# Reading a minibinder interface on a prolyl isomerase

The target is a peptidyl-prolyl cis-trans isomerase from Gammaproteobacteria, possibly a single domain of the full protein.

Target sequence: MAKGKTKKTSKGSAGANRKNTEEFLTRYQNKNDVVTLDSGLMYRIIEDADGQFATFDDTVVVNQRILLADGTCIADTYKAGLPDEFTIAEAIPGLQEGLLLMALGSRYEFVIPPELAWGKKGNGSKIGPNAVMQIDLRLMKITQ

The binder is a 94-residue minibinder that starts as: SRERVREVTERGKRYVRENGDGLDEETLEELRPLARSISADEFTAVAAEILRAARREAEREGVSDREIERRERELKRQLREIFQPMLEKLLRPQ

Here is the predicted structure of the unmutated complex.
Amino acid sequence: MAKGKTKKTSKGSAGANRKNTEEFLTRYQNKNDVVTLDSGLMYRIIEDADGQFATFDDTVVVNQRILLADGTCIADTYKAGLPDEFTIAEAIPGLQEGLLLMALGSRYEFVIPPELAWGKKGNGSKIGPNAVMQIDLRLMKITQ
Amino acid sequence: SRERVREVTERGKRYVRENGDGLDEETLEELRPLARSISADEFTAVAAEILRAARREAEREGVSDREIERRERELKRQLREIFQPMLEKLLRPQ
């Protein structure tokens, strides 16, 4: 049996990340209350709400906590109360789709496969190749 | 380095305790390059310490809740200006 040896890296290698991503996605998909969309985006609703919905060209204000597959937290706006603000159209494809599902005030957990985020290349920084992202996100405000 | 993070954090805390309203430009000029060298999560910890120091000092001074909230909004505005670009590289293609 050939031993596959993955050398340690700070962000993981493309092969190691692909394997970890596939294992993570499989485990997450099987949890109760998780919805898997045709695009591959997965989510569960942490808190529902009855507010309005954003459109693709809207600007949103969000709190978010972003984790990698190993549980490493790479950003958390909840901790200091410094929410993020951006136009939905400029976000990675997984968030473009995910944010349109959310009523104002709701809180969702998204699991975004690399194909809907940073893909095989990663972002050149904290997100390596083939990395899945898990994002706890609350939609705080919609501005037009 | 960790020591640099600690030094800048303590300077920011000292400034807000002594002046009560926002950070000076010198402290902001130290925070900006620091933010480029640490993670967004690490910056959040720095920001939280400075915000807590400001709130505790405002409470010690006995200023109104409305004034505390105004001071927090201004300090958050300053910190968000530095923090926002750190978040952009996580969720937006360049």

The site on the target combines nonpolar side chains, including Ile66, Leu82, Phe86, Ile92 and Trp118, with charged ones such as Lys79 and Asp84. The binder meets it with helix 3, helix 4 and a short C-terminal tail. All structures and shifts in binding described here are computed, and none has been checked by experiment. Each trial edits the best binder so far, called the reference, and is compared with it.

## Helix 4 and the tail

Trial 1 makes the edit L79Q in helix 4, where the binder's leucine rests against target Leu82. Predicted affinity falls sharply. The variant cannot be placed reliably on the target, so its contacts are unknown. A polar amide is probably a poor substitute in this leucine-to-leucine contact.

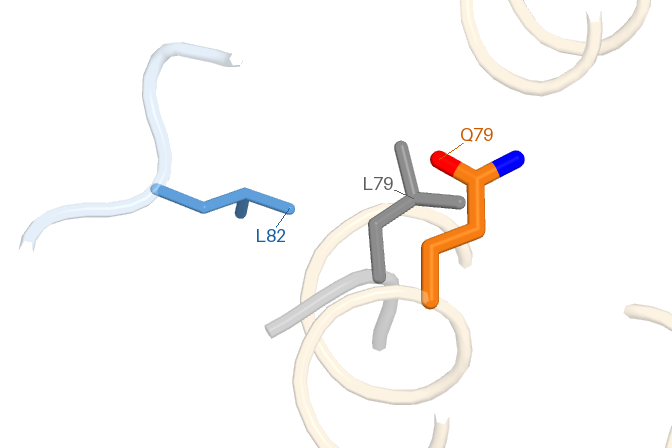
L79Q beside target Leu82, with the old side chain in gray, the new one in orange and the target in blue. Throughout, dashed lines are the polar contacts of just the one model drawn; the text follows the consensus of the predictions, so the two can differ.

Trial 2, P93H, changes the tail proline that lies against target Ile92 and Trp118. The edit is predicted to be highly damaging, and no dependable bound structure emerges. Proline offers a compact nonpolar ring and a restricted backbone, and histidine may sacrifice both advantages.

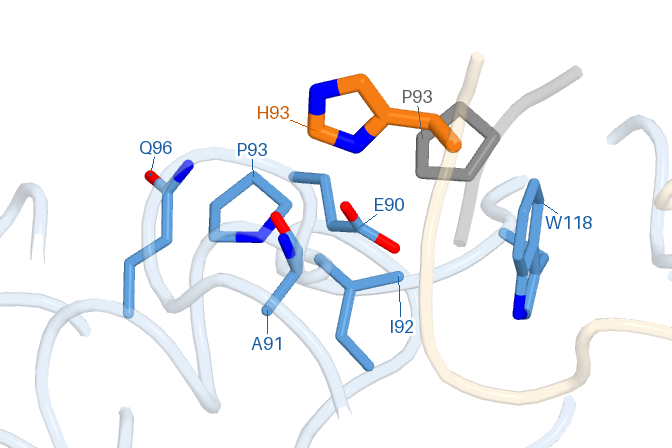
P93H with the target residues around it, including Ile92 and Trp118.

## Helix 3 and the surface around target Lys79

In trial 3, A45D replaces a helix 3 alanine that has no lasting contact with the target. This is predicted to strengthen binding greatly. The new aspartate lies against target Lys79 and forms a salt bridge with it, so the gain likely comes from giving an idle position a complementary charge. A45D is carried forward in the new reference.

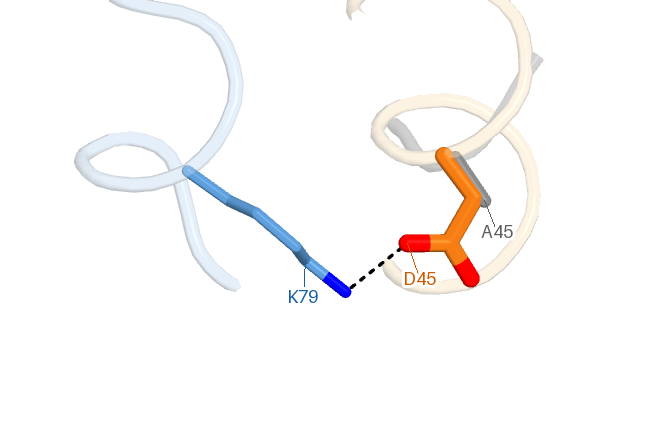
A45D and target Lys79.

Trial 4 tests A40L, enlarging an alanine that touches target Ala75. Predicted affinity falls. Leucine still meets Ala75, but the binder's neighboring Asp41 loses its packing against target Cys73 and Ile74, along with its backbone hydrogen bond to Ile74. The extra bulk may hold this part of the helix away from the target.

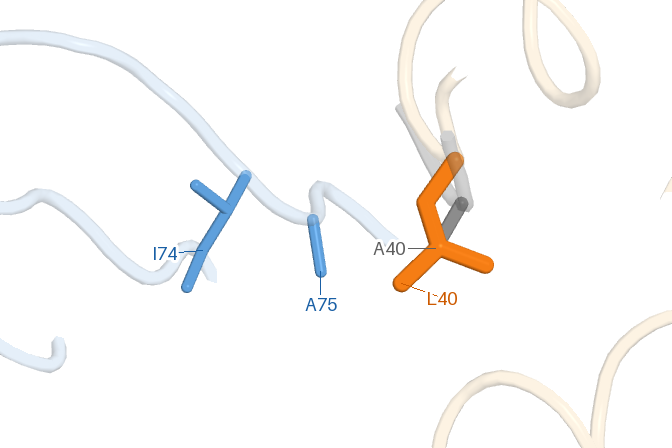
A40L next to target Ile74 and Ala75.

Trial 5 introduces T44E where threonine leans on target Lys79. The edit is predicted to be deleterious. Glutamate hydrogen-bonds to the backbone of target Asp76 and Thr77, and binder Arg80 gains a bond to the backbone of target Pro83. However, the new carboxylate sits near the negative charge of Asp76, and binder Asp41 stops packing against target Ile74. Repulsion and local displacement plausibly outweigh the added bonds.

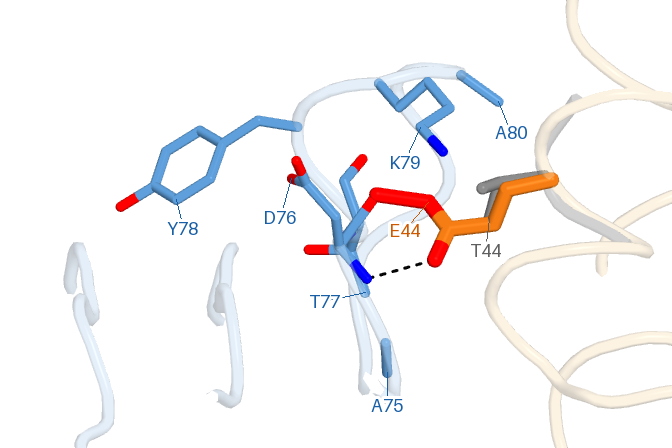
T44E along the target stretch from Ala75 to Ala80.

## The target loop around Leu82

Trial 6 is R80Y, at a helix 4 arginine that only grazes target Gly81, Leu82 and Pro83. It is predicted to weaken binding severely. Tyrosine makes marginal contact with target Asp84, and although binder Thr44 picks up target Ala80, binder Gln84 loses its hydrogen bonds to the target's Asp84 and Glu85 backbone. The ring may disrupt these nearby polar contacts while adding little itself.

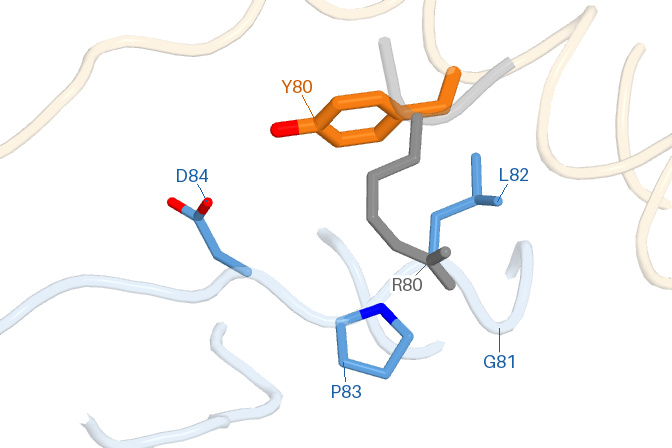
R80Y facing target Gly81, Leu82, Pro83 and Asp84.

In trial 7, K76L removes a lysine that hydrogen-bonds to the backbone of target Gly81 and lies along target Leu82. Predicted affinity falls steeply, and the bound arrangement is uncertain. Leucine can supply nonpolar surface, but its side chain cannot donate a hydrogen bond, which may explain the loss.

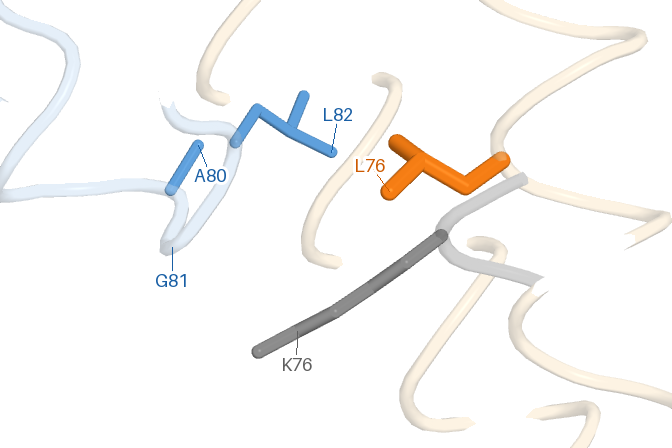
K76L near target Ala80, Gly81 and Leu82.

## The tail near target Trp118

Trial 8 returns to the binder proline that touches target Ile92 and Trp118, with P93M. The edit is predicted to weaken binding. Methionine keeps both contacts and adds a backbone-to-backbone hydrogen bond with target Glu90, so the contacts do not explain the result. Lost rigidity is a possible cost shared with the histidine variant.

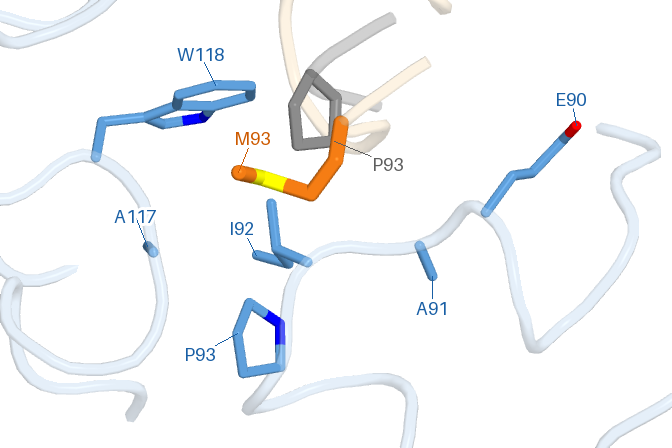
P93M among target residues including Glu90, Ile92 and Trp118.

Trial 9, R92K, exchanges an arginine that forms a salt bridge with target Asp84 and rests on target Phe86 and Glu90. The change is predicted to be strongly deleterious. Lysine merely brushes target Glu90, Ala91 and Trp118, the salt bridge is gone, and binder Asp41 loses its packing on target Ile74. Positive charge alone seems insufficient without arginine's reach and flat guanidinium group.

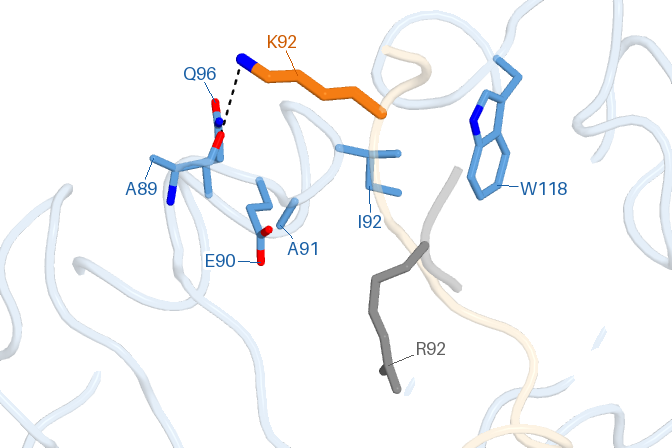
R92K near target Glu90, Ala91 and Trp118, with the old binder overlaid on the new pose.

## Nonpolar contacts on both helices

Trial 10 applies A40F to the alanine facing target Ala75. A large fall in affinity is predicted. Phenylalanine retains that contact, while binder Asp41 loses the same interactions with target Cys73 and Ile74 as it does with leucine. Both results suggest there is little room for bulk here.

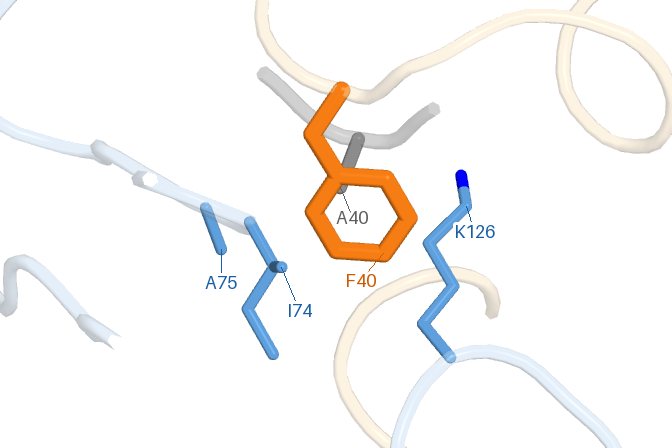
A40F with target Ile74, Ala75 and Lys126.

In trial 11, L91I alters a leucine that contacts target Ile66 and Leu95 and shares a backbone hydrogen bond with target Ile92. The edit is predicted to be neutral and is not kept. Isoleucine preserves the bond and the Leu95 contact while trading Ile66 for target Phe86, and binder Thr44 gains contact with target Ala80. This hydrophobic patch apparently accepts either shape.

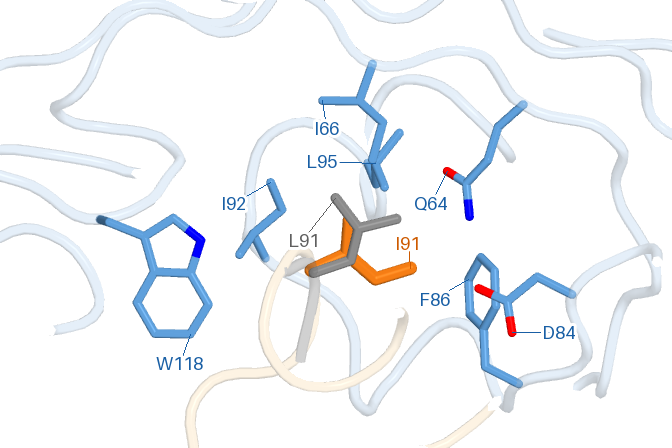
L91I amid target residues including Ile66, Phe86, Ile92 and Leu95.

Trial 12 tries A40P, again at the alanine against target Ala75. Proline is predicted to be tolerated, with no clear gain, and the reference keeps alanine. The Ala75 contact persists without the neighboring losses seen with leucine and phenylalanine. Proline is probably compact enough to fit, and its constrained backbone is often acceptable near the start of a helix.

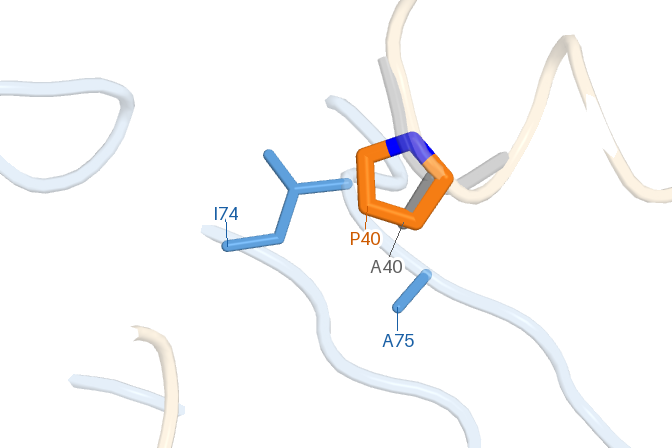
A40P beside target Ile74 and Ala75.

## Helix 4 and the flanking target loops

Trial 13 reverses a charge with K89E, at a lysine whose backbone hydrogen-bonds to target Asn123. Predicted affinity rises. Glutamate makes the same backbone bond, so that contact does not account for the difference. One possibility is a more favorable electrostatic interaction with nearby target Lys126. K89E joins A45D in the reference.

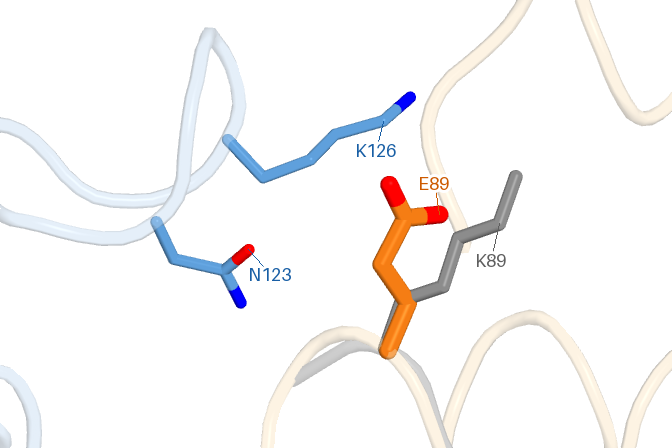
K89E with target Asn123 and Lys126.

Trial 14, K76T, revisits the lysine that engages the target's Gly81 backbone and Leu82 side chain. The edit is predicted to be very damaging and yields no trustworthy placement. Threonine is probably too short to reproduce those contacts, and it is less suited to a helix. Taken with K76L, this suggests that the position needs both length and a donor at the tip.

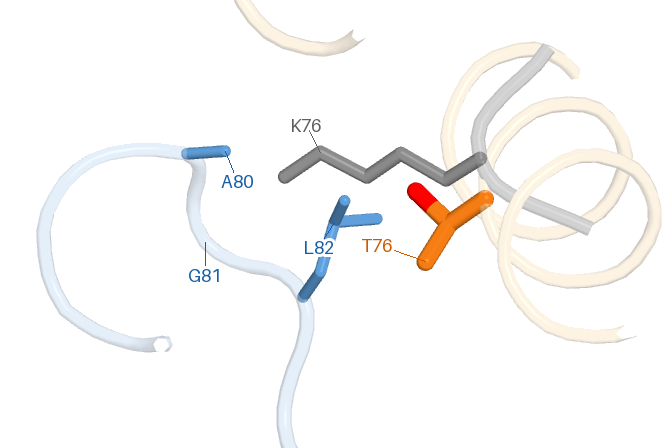
K76T opposite target Ala80, Gly81 and Leu82.

In trial 15, E89P replaces the glutamate whose backbone bonds to target Asn123. This is predicted to weaken binding drastically, leaving no reliable complex to inspect. Proline lacks a backbone amide hydrogen and may distort this late turn of helix 4, which positions the binder's Leu90, Leu91 and tail.

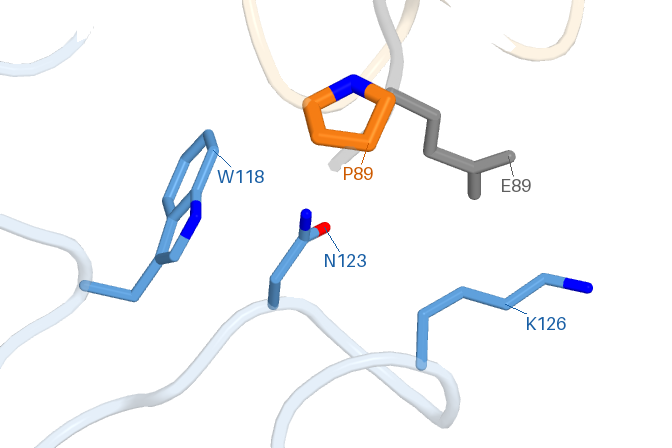
E89P overlaid on the earlier design's pose, near target Trp118, Asn123 and Lys126.

Trial 16 combines L87P and L90K. Binder Leu87 rests on target Thr77 and Asp84, while binder Leu90 contacts target Ile74, Lys126 and Ile127 and bonds through its backbone to target Trp118. Together the edits are predicted to be severely deleterious, and the binding geometry is unresolved. Proline could disrupt the helix, and lysine would bring charge into a largely nonpolar patch beside another lysine, but their effects cannot be separated.

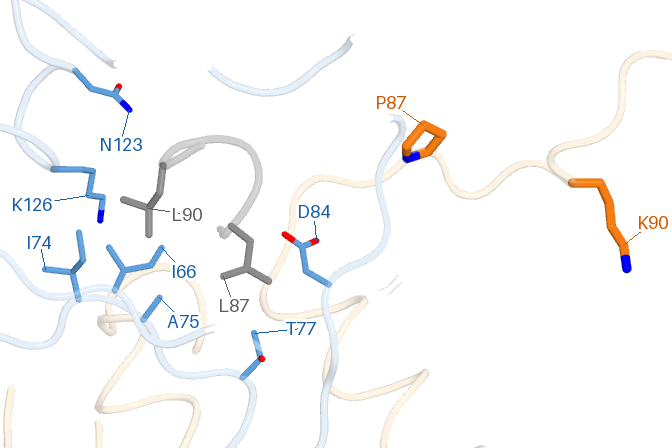
L87P and L90K overlaid on the earlier design's pose, with target residues including Ile74, Thr77, Asp84 and Lys126.

## The target segment from Asp76 to Leu82

Trial 17 pairs T44S with F83L. In the reference, binder Thr44 lightly touches target Asp76, Lys79 and Ala80, and binder Phe83 sits against target Thr77 and Leu82. The pair is predicted to be beneficial, and both edits are kept. Serine hydrogen-bonds to the Asp76 backbone and contacts Lys79, leucine retains only Leu82, and binder Arg80 gains a bond to the backbone of target Pro83. Smaller side chains may let the helices settle more comfortably, although neither edit can be credited alone.

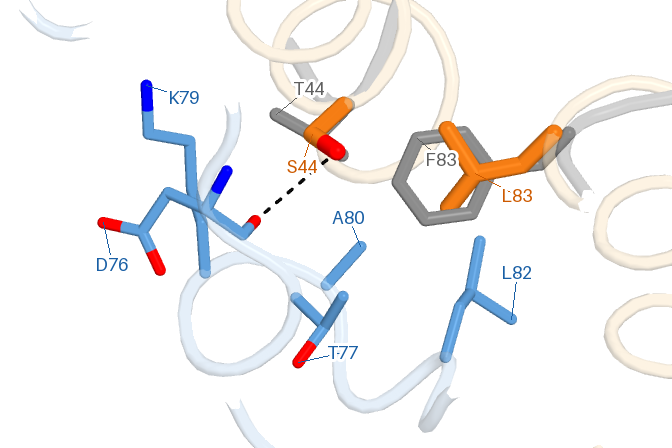
T44S and F83L with target Asp76, Thr77, Lys79, Ala80 and Leu82.

## The whole interface

The best design carries T44S, A45D, F83L and K89E. It is predicted to bind much more strongly than the start, and its interface is modelled with confidence.

Final sequence: SRERVREVTERGKRYVRENGDGLDEETLEELRPLARSISADEFSDVAAEILRAARREAEREGVSDREIERRERELKRQLREILQPMLEELLRPQ

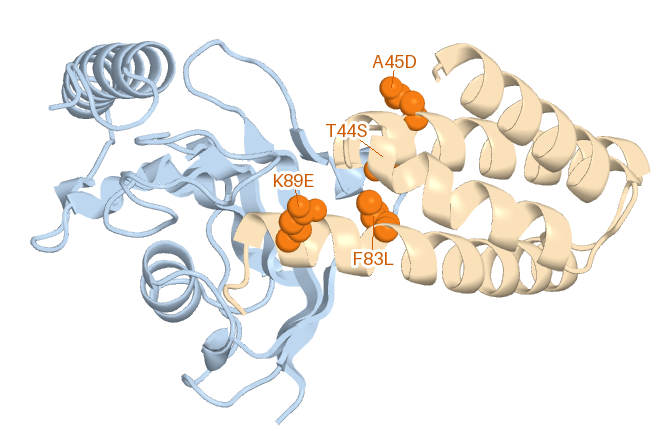
The final complex, with the target in pale blue, the binder in pale orange and side chains that differ from the start as orange spheres.

On helix 3, the predictions favor compact residues beside well-placed acids. Alanine or proline at binder position 40 leaves room for Asp41 to pair with the backbone of target Ile74, while binder Asp41 and Asp45 both form salt bridges with target Lys79. Position 44 suits a small hydroxyl side chain, with serine favored in combination with leucine at 83.

On helix 4 and the tail, they favor the binder's Lys76, Leu79 and Leu83 around target Leu82, and glutamate at 89, which also hydrogen-bonds to target Ser125 in the final model. Binder Leu87, Leu90 and either leucine or isoleucine at 91 provide nonpolar packing. The tail does best with Arg92 reaching target Asp84 and Pro93 resting on target Ile92 and Trp118.

The predictions disfavor bulk at binder position 40, glutamate at 44, glutamine at 79, tyrosine at 80, proline at 89 and the combination of L87P with L90K. They also caution against replacing the binder's Lys76, Arg92 or Pro93, where every substitution tried lowers predicted affinity.